# Exploring a minibinder for bacterial phosphoglycolate phosphatase

The starting design is a helical minibinder of 64 residues that rests its first two helices against a bacterial phosphoglycolate phosphatase from Eubacteriales.

Target sequence: MKKTVLFDLDGTLLDTLGDLAAGVNHVLSGFSFPQRTREEIRSFIGNGVPTLLRRSLPAGVSEDTVSRAISDFTAYYLAHICDNTVPYPGIPELLAALKRDGVNVGIVSNKKNEATRLICEKLLGGLYDYAHGAANEDERKPKPDMVYDAMAHFGASKDETVYVGDSNVDIETAWNAGIDCISVTWGYRDKAALEKAGATAFAEDAKQLPALLKAL

Starting binder: MTKWRLVRAQRRSQDSGDPELQQALRAFYFNEMSKAEFKRAVLAAKERHGGKLPPALLEYVDSL

In silico complex, binder last:
């Protein structure tokens, strides 16, 4: 059994799409811009808030509008962070079982660190040992820096650590860190997209993760 | 052999300082290199290291 498991947050542990979409469409409404569908916003998620907003805004908007949209989104999202967000099915049970088995449970996200700590405390309190989001752009995934910080916190070796995520960014992060990666298929990318991105180990629901952790 | 073992080969290639092997491991892992190209790259690395590459990597390549 792997002794340390590091999880992505959005699209892996928590179904955050509803609240992210509400934040995007709140900002768009404030500028009198066309709304985006849930499916469009899902396709825009994964590369951080600036990219999410640039993809959501109409073509040709000024950089000042982009900056205001990002600021407005951030304030709104923090105030509404748990309106619709819930853990995916089986996630609380999985995390509790891992902790009961003495596995180190860490959360590593490109979500802003303040938002990461808040949402994890509210929705996953008592179910993880470490949670850290992005503090600056120099540390953002796919760079391995945040993974190395989490590993240092646990005193974990690369051989006993696995990364679990739902996107190509997570696969690349695990490769850059030199650790194994399991890709979940219930998040924001489908299995075909994950295969194209290099995924080689898949979980189709949370119940499959313990067996995969033993197989690695 | 599973592709997961390439992660361990990547770690070992960093220790040996072979950037060409590192690039090939990454490219093949991410489906940017054909099997034939990868086999050639590993065999070239084997020659550079006097026949000494991790047995697990060579076994994986033989299975392709």

Binder residues Leu6, Val7 and Gln10 on the first helix, and Leu25, Arg26, Tyr29 and Phe30 on the second, gather around the target's Trp175. Nearby, the binder's Arg8, Arg11 and Arg26 form salt bridges with the target's Asp180, Asp159 and Glu172, respectively.

All structures and binding effects here are computed, and none has been tested experimentally. Each variant is made from the current lead, meaning the best design so far, and is compared with it.

## 1. Histidine in place of Leu25

The binder's Leu25, on the second helix, lies against target Trp175. If you try histidine here, what would you anticipate for binding?

A predicted decline. The variant has no reliable modelled position on the target, so its contacts cannot be read. A polar ring may be a poor substitute for leucine's oily surface beside the tryptophan. Leucine stays.

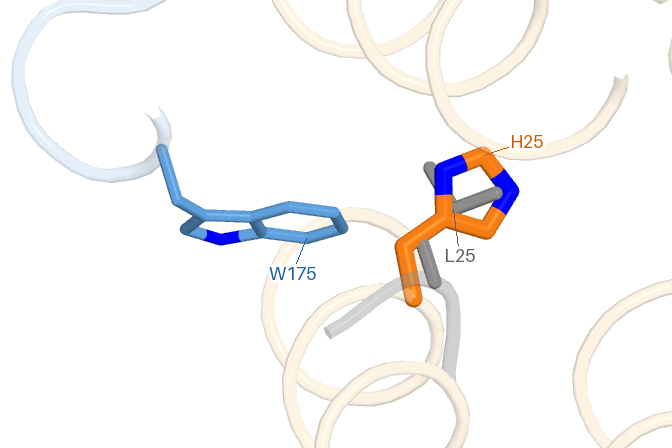
Histidine in place of Leu25 beside target Trp175, with the old side chain gray, the new one orange and target residues blue. Each close-up shows one of several predicted models, with close polar atoms joined by dashes; some don't hold up in repeat predictions, and the text doesn't count them.

## 2. Alanine in place of Tyr29

One turn along, the binder's Tyr29 also touches target Trp175. How would alanine compare with the current lead?

Binding is predicted to be impaired, and how this variant sits is uncertain. Alanine removes a whole aromatic ring, which plausibly leaves the tryptophan less well covered. Tyrosine is kept.

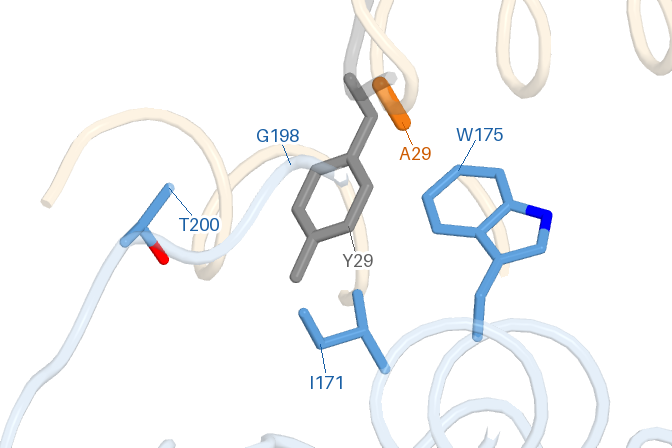
Alanine in place of Tyr29, with target Ile171, Trp175, Gly198 and Thr200.

## 3. Glutamate in place of Gln10

On the first helix, binder Gln10 leans on target Trp175 and hydrogen bonds to its backbone. Gain, loss or no change from glutamate?

A computed loss, with no dependable arrangement of the complex. Glutamate has nearly the same shape as glutamine but cannot donate a hydrogen bond, and its negative charge may be unwelcome on a surface with several acidic residues. The replacement is dropped.

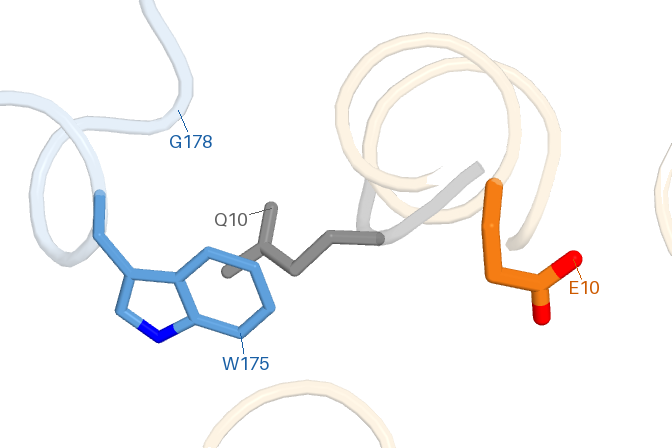
Glutamate in place of Gln10, with target Trp175 and Gly178.

## 4. Tryptophan in place of Arg26

From the second helix, binder Arg26 touches target Glu172 and Trp175, forming a salt bridge with the former and a hydrogen bond with target Asn176. What's the verdict on tryptophan?

Unfavourable, with weaker predicted binding. The variant cannot be placed on the target with any certainty. A rigid, uncharged ring cannot reproduce the salt bridge and may fit poorly where a flexible chain lies. The lead is unchanged.

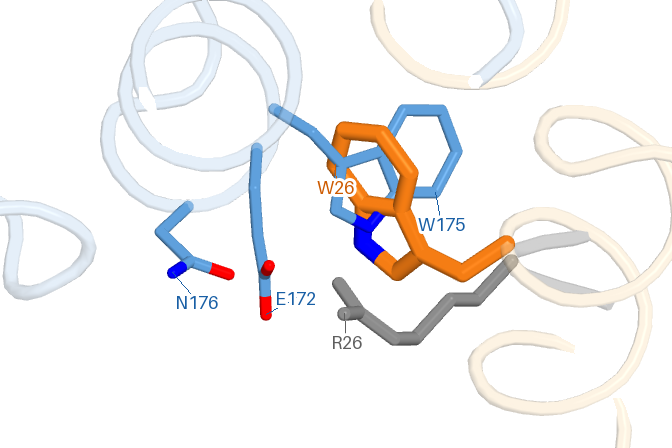
Tryptophan in place of Arg26, overlaid on the starting design's pose, with target Glu172, Trp175 and Asn176.

## 5. Isoleucine in place of Asn31

Binder Asn31, in the loop after the second helix, hydrogen bonds to the backbone of target Glu195. What would you expect if you put isoleucine there?

A decline in modelled binding, again without a trustworthy pose. Isoleucine's side chain cannot hydrogen bond, and its branching restricts the backbone shapes a loop can adopt. Either could contribute. The starting design remains the lead.

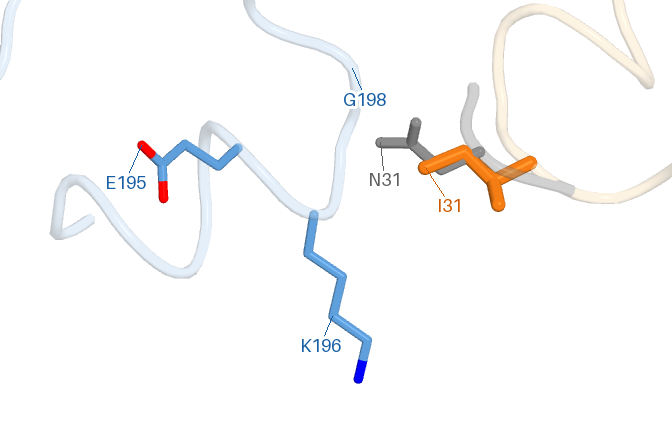
Isoleucine in place of Asn31, with target Glu195, Lys196 and Gly198.

## 6. Asparagine in place of Gln10

Binder Gln10 still rests on target Trp175 and bonds to its backbone. How would asparagine, one carbon shorter, fare against the current lead?

Predicted binding is greatly improved, and this variant becomes the lead. Asn10 keeps both interactions with Trp175. Elsewhere, binder Arg11 gains a salt bridge with target Asp180, and binder Gln14 gains hydrogen bonds to target Lys158 and the backbone of Asn176. Binder Trp4 leaves target Ala201 and Leu216, while binder Val7 leaves target Gly178.

Unlike glutamate, asparagine preserves the neutral amide. Its shorter reach may let the first helix settle differently, bringing its polar neighbours within bonding distance of the target.

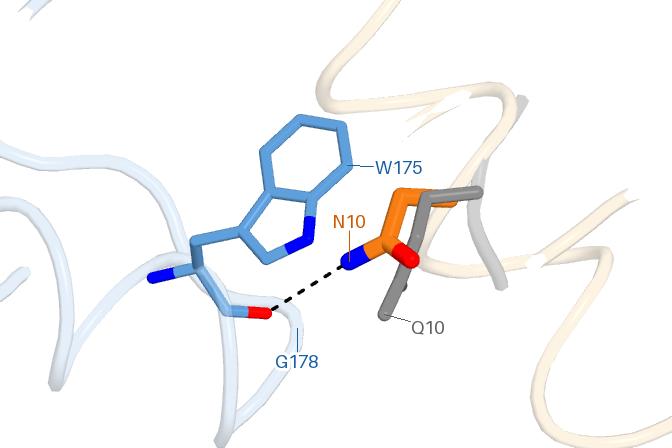
Asparagine in place of Gln10, with target Trp175 and Gly178.

## 7. Serine in place of Val7

In the current lead, Val7 on the first helix sits against target Trp175. Does serine bring a gain, a loss or no change?

A predicted loss. Ser7 gives up the tryptophan contact and hydrogen bonds to target Asp180, while binder Phe30 picks up target Ile171. The new bond probably fails to repay the lost nonpolar packing, since serine and aspartate can already bond to water. Valine stays.

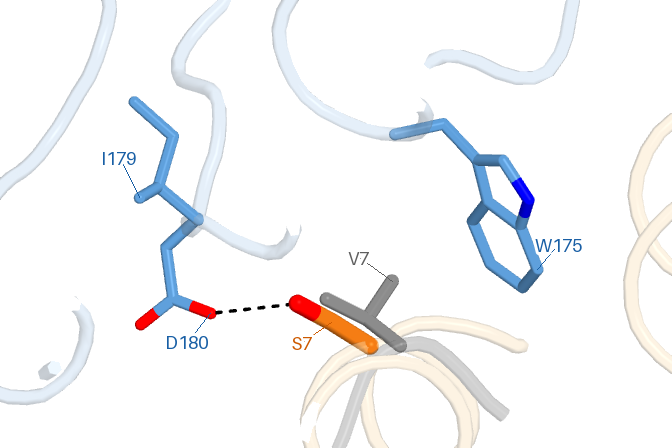
Serine in place of Val7, with target Trp175, Ile179 and Asp180.

## 8. Arginine in place of Trp4

Near the start of the first helix, binder Trp4 now only grazes target Thr200. What's the verdict on arginine?

Favourable: computed binding improves, and Arg4 joins Asn10 in the lead. The arginine hydrogen bonds to the backbone of target Ala215 and lies against Leu216. Its long, flexible side chain seems better able to reach this end of the target chain than the stiff ring it replaces.

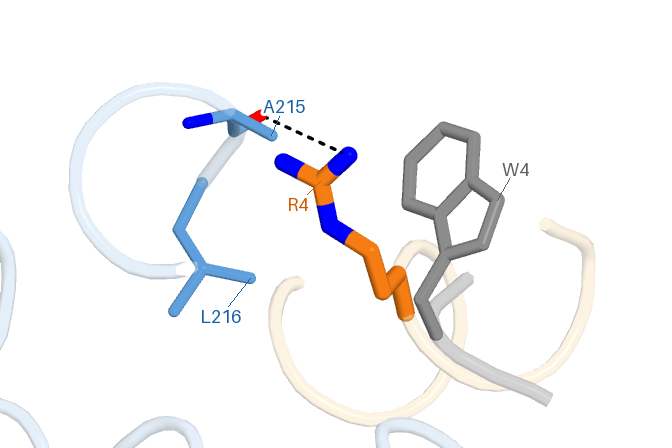
Arginine in place of Trp4, with target Ala215 and Leu216.

## 9. Glutamate in place of Asp62

Binder Asp62, on the fourth helix, makes no lasting contact with the target. If you try glutamate, what would you anticipate?

Essentially no change in predicted binding, so Asp62 stays. Glu62 keeps the same charge and likewise finds no steady partner. The hydrogen bond from binder Arg4 to target Ala215 disappears, which suggests that this bond alone is not decisive.

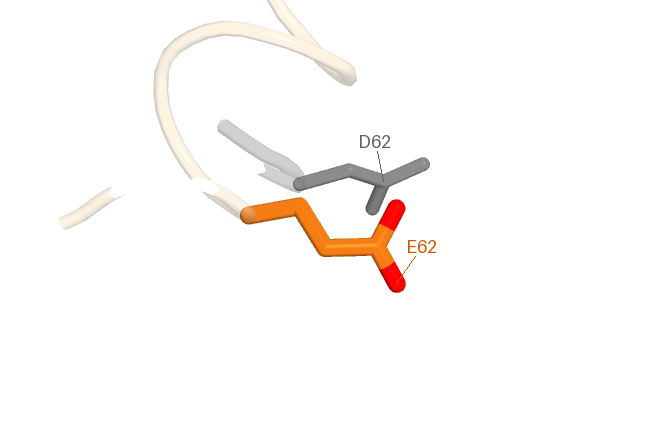
Glutamate in place of Asp62, with no target residue near enough to draw.

## 10. Glycine in place of Phe30

At the end of the second helix, binder Phe30 nestles against target Glu172, Trp175 and Ala197. Where would glycine leave binding relative to the current lead?

Severely impaired, by prediction. Gly30 has no consistent contact with the target. Binder Tyr29 gains a contact with target Ile171, but binder Arg4 loses target Ala215 and Leu216, and binder Arg11 no longer presses against target Asp159. Removing the ring probably leaves a gap, and glycine may also loosen the helix. Phenylalanine is retained.

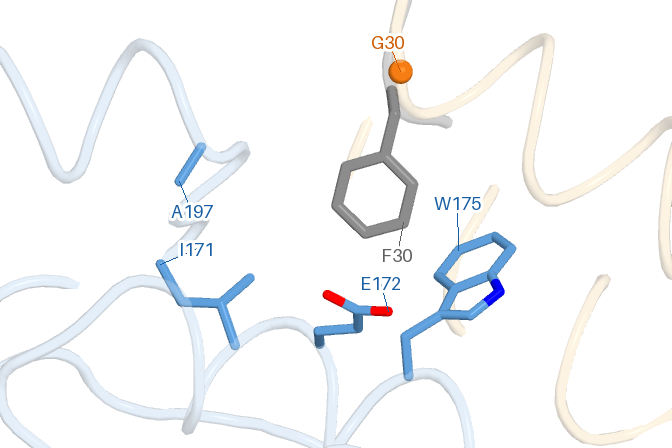
Glycine in place of Phe30, with target Ile171, Glu172, Trp175 and Ala197.

## 11. Lysine in place of Arg26

Binder Arg26 pairs with the target's Glu172, lies on its Trp175 and hydrogen bonds to its Asn176. Gain, loss or no change from lysine?

A predicted gain, and Lys26 is carried forward with Arg4 and Asn10. Lysine keeps all those interactions and also fits against Glu172, while binder Phe30 gains contact with target Ile171. Unlike tryptophan, lysine retains the positive charge, and its slimmer tip may allow closer packing than arginine's does.

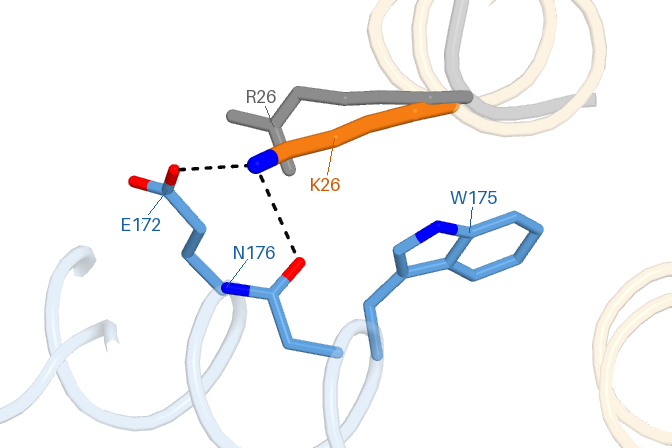
Lysine in place of Arg26, with target Glu172, Trp175 and Asn176.

## 12. Methionine in place of Phe30

Binder Phe30 now touches target Ile171, Glu172, Trp175 and Ala197. What's the verdict on methionine?

Strongly unfavourable, with much weaker predicted binding. Met30 reaches Ile171 and Glu172 but misses Trp175 and Ala197. Contacts shift along the binder's first helix too: Arg4 gains a salt bridge with target Asp180 and Val7 meets target Gly178, while Asn10 loses its backbone hydrogen bond and Arg11 its packing against target Asp159.

Together with the glycine result, this suggests that the site needs a broad, flat ring, and that being hydrophobic is not enough. Phe30 stays.

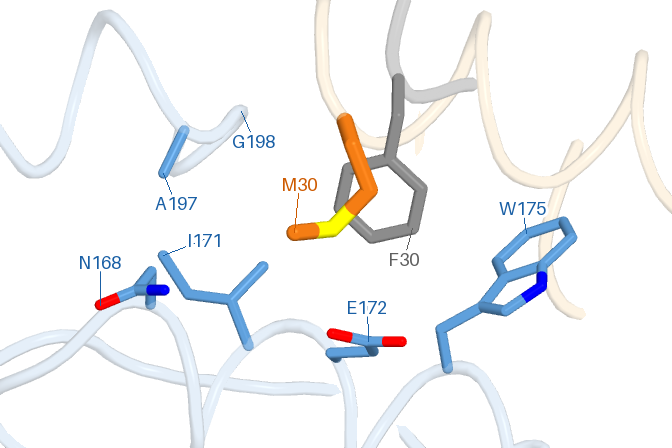
Methionine in place of Phe30, with target Asn168, Ile171, Glu172, Trp175, Ala197 and Gly198.

## 13. Glutamate in place of Asp62, alongside Lys26

Binder Asp62 still has no regular partner on the target. What would you expect from glutamate now that the lead carries Lys26?

Essentially the same computed binding. Glu62 does not engage the target either, as seems reasonable for a conservative replacement away from the interface. It is not adopted.

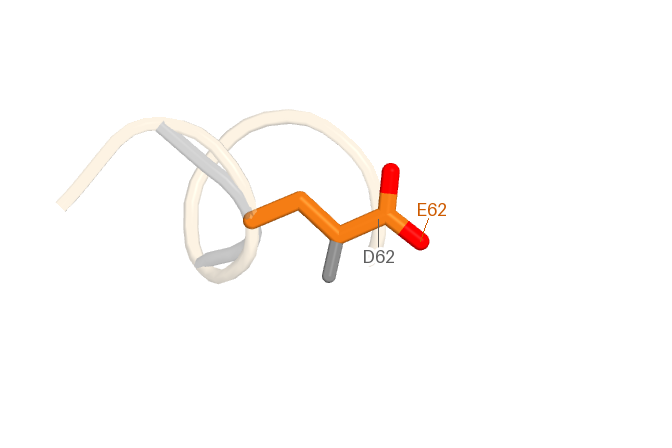
Glutamate in place of Asp62, with no target residue close enough to appear.

## 14. Methionine in place of Lys26

Binder Lys26 lies along target Glu172 and Trp175, with a salt bridge to the glutamate and a hydrogen bond to target Asn176. How would methionine compare with the current lead?

Binding is expected to be far weaker. Met26 keeps only the Trp175 contact, and binder Arg12 also loses a salt bridge with target Asp159. Binder Arg11 is no longer near the like charge of target Lys2, but any relief appears insufficient. Methionine resembles lysine without its charged tip, so the result points to that tip's polar interactions, in keeping with the tryptophan variant. Lysine is kept.

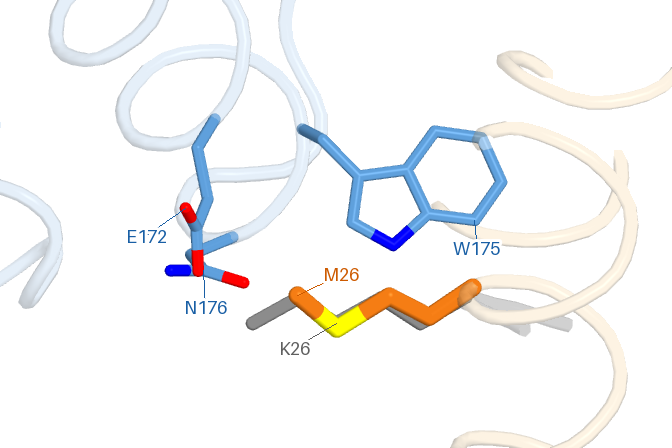
Methionine in place of Lys26, with target Glu172, Trp175 and Asn176.

## 15. Alanine in place of Ser63

Binder Ser63 sits on the fourth helix without any persistent target contact. Is alanine a gain, a loss or no change?

No appreciable change is predicted. Ala63 also stays out of the interface. Alanine generally favours helices, but any such benefit does not show here, and serine remains.

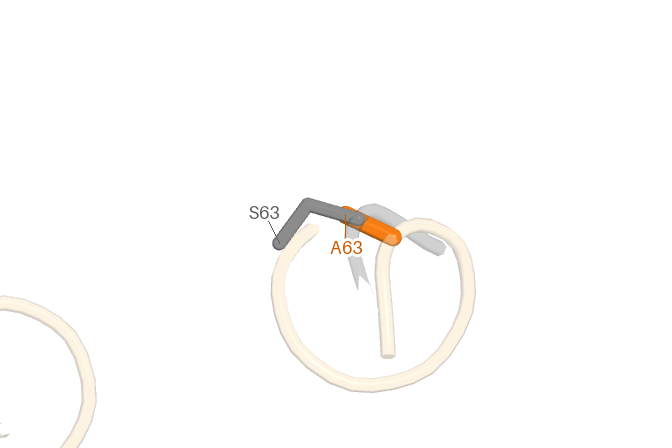
Alanine in place of Ser63, with no target residue within drawing range.

## 16. Glutamate in place of Lys35

Binder Lys35, on the third helix, has no stable contact with the target. What's the verdict on reversing its charge with glutamate?

Neutral: modelled binding is about the same. Glu35 forms no lasting contact either, and is probably too far from the target's charged residues for its sign to matter. The lead keeps Lys35.

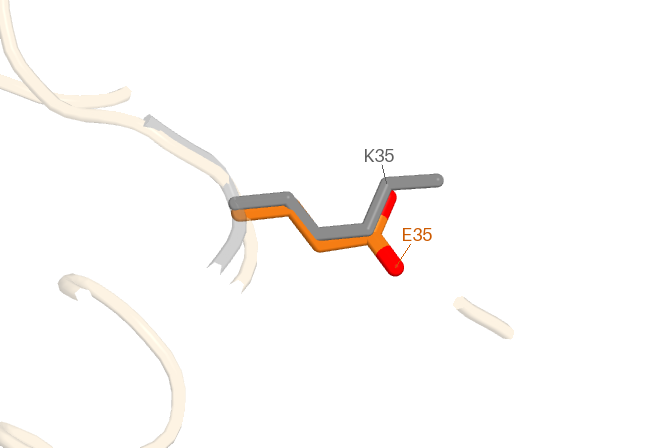
Glutamate in place of Lys35, with no target residue near enough to show.

## Which design comes out best?

The best design carries arginine in place of Trp4, asparagine in place of Gln10 and lysine in place of Arg26. Its predicted binding is far better than the starting design's, and its interface is modelled with confidence.

Final binder: MTKRRLVRANRRSQDSGDPELQQALKAFYFNEMSKAEFKRAVLAAKERHGGKLPPALLEYVDSL

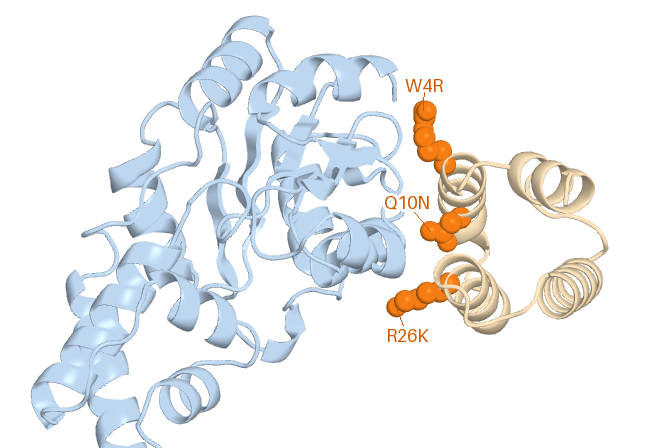
The whole final complex, with the target pale blue, the binder pale orange and the side chains that differ from the start as orange spheres.

## What does this target want from a binder?

The predictions favour two helices that enclose the target's Trp175 with nonpolar side chains: binder Leu6, Val7, Leu25, Tyr29 and Phe30. Aliphatic residues suit binder positions 7 and 25, and aromatic rings suit 29 and especially 30. Leu6 is never varied, so its role rests on contact alone.

Around that core, the predictions favour a short neutral amide at binder position 10, bonded to the backbone of Trp175, and a flexible positive side chain at 26 facing target Glu172 and Asn176, with lysine ahead of arginine. Arginine at binder position 4 reaches the target's chain end. Binder Arg11, Arg12 and Gln14 add polar links to the target's Lys158, Asp159, Asn176 and Asp180, though no variant tests them directly.

The replacements to avoid, by these predictions, put polar residues at binder positions 7 or 25, remove the rings at 29 or 30, add a negative charge at 10 or take the positive charge from 26. Isoleucine at loop position 31 is also disfavoured. The replacements tried at 35, 62 and 63, away from the interface, make little predicted difference.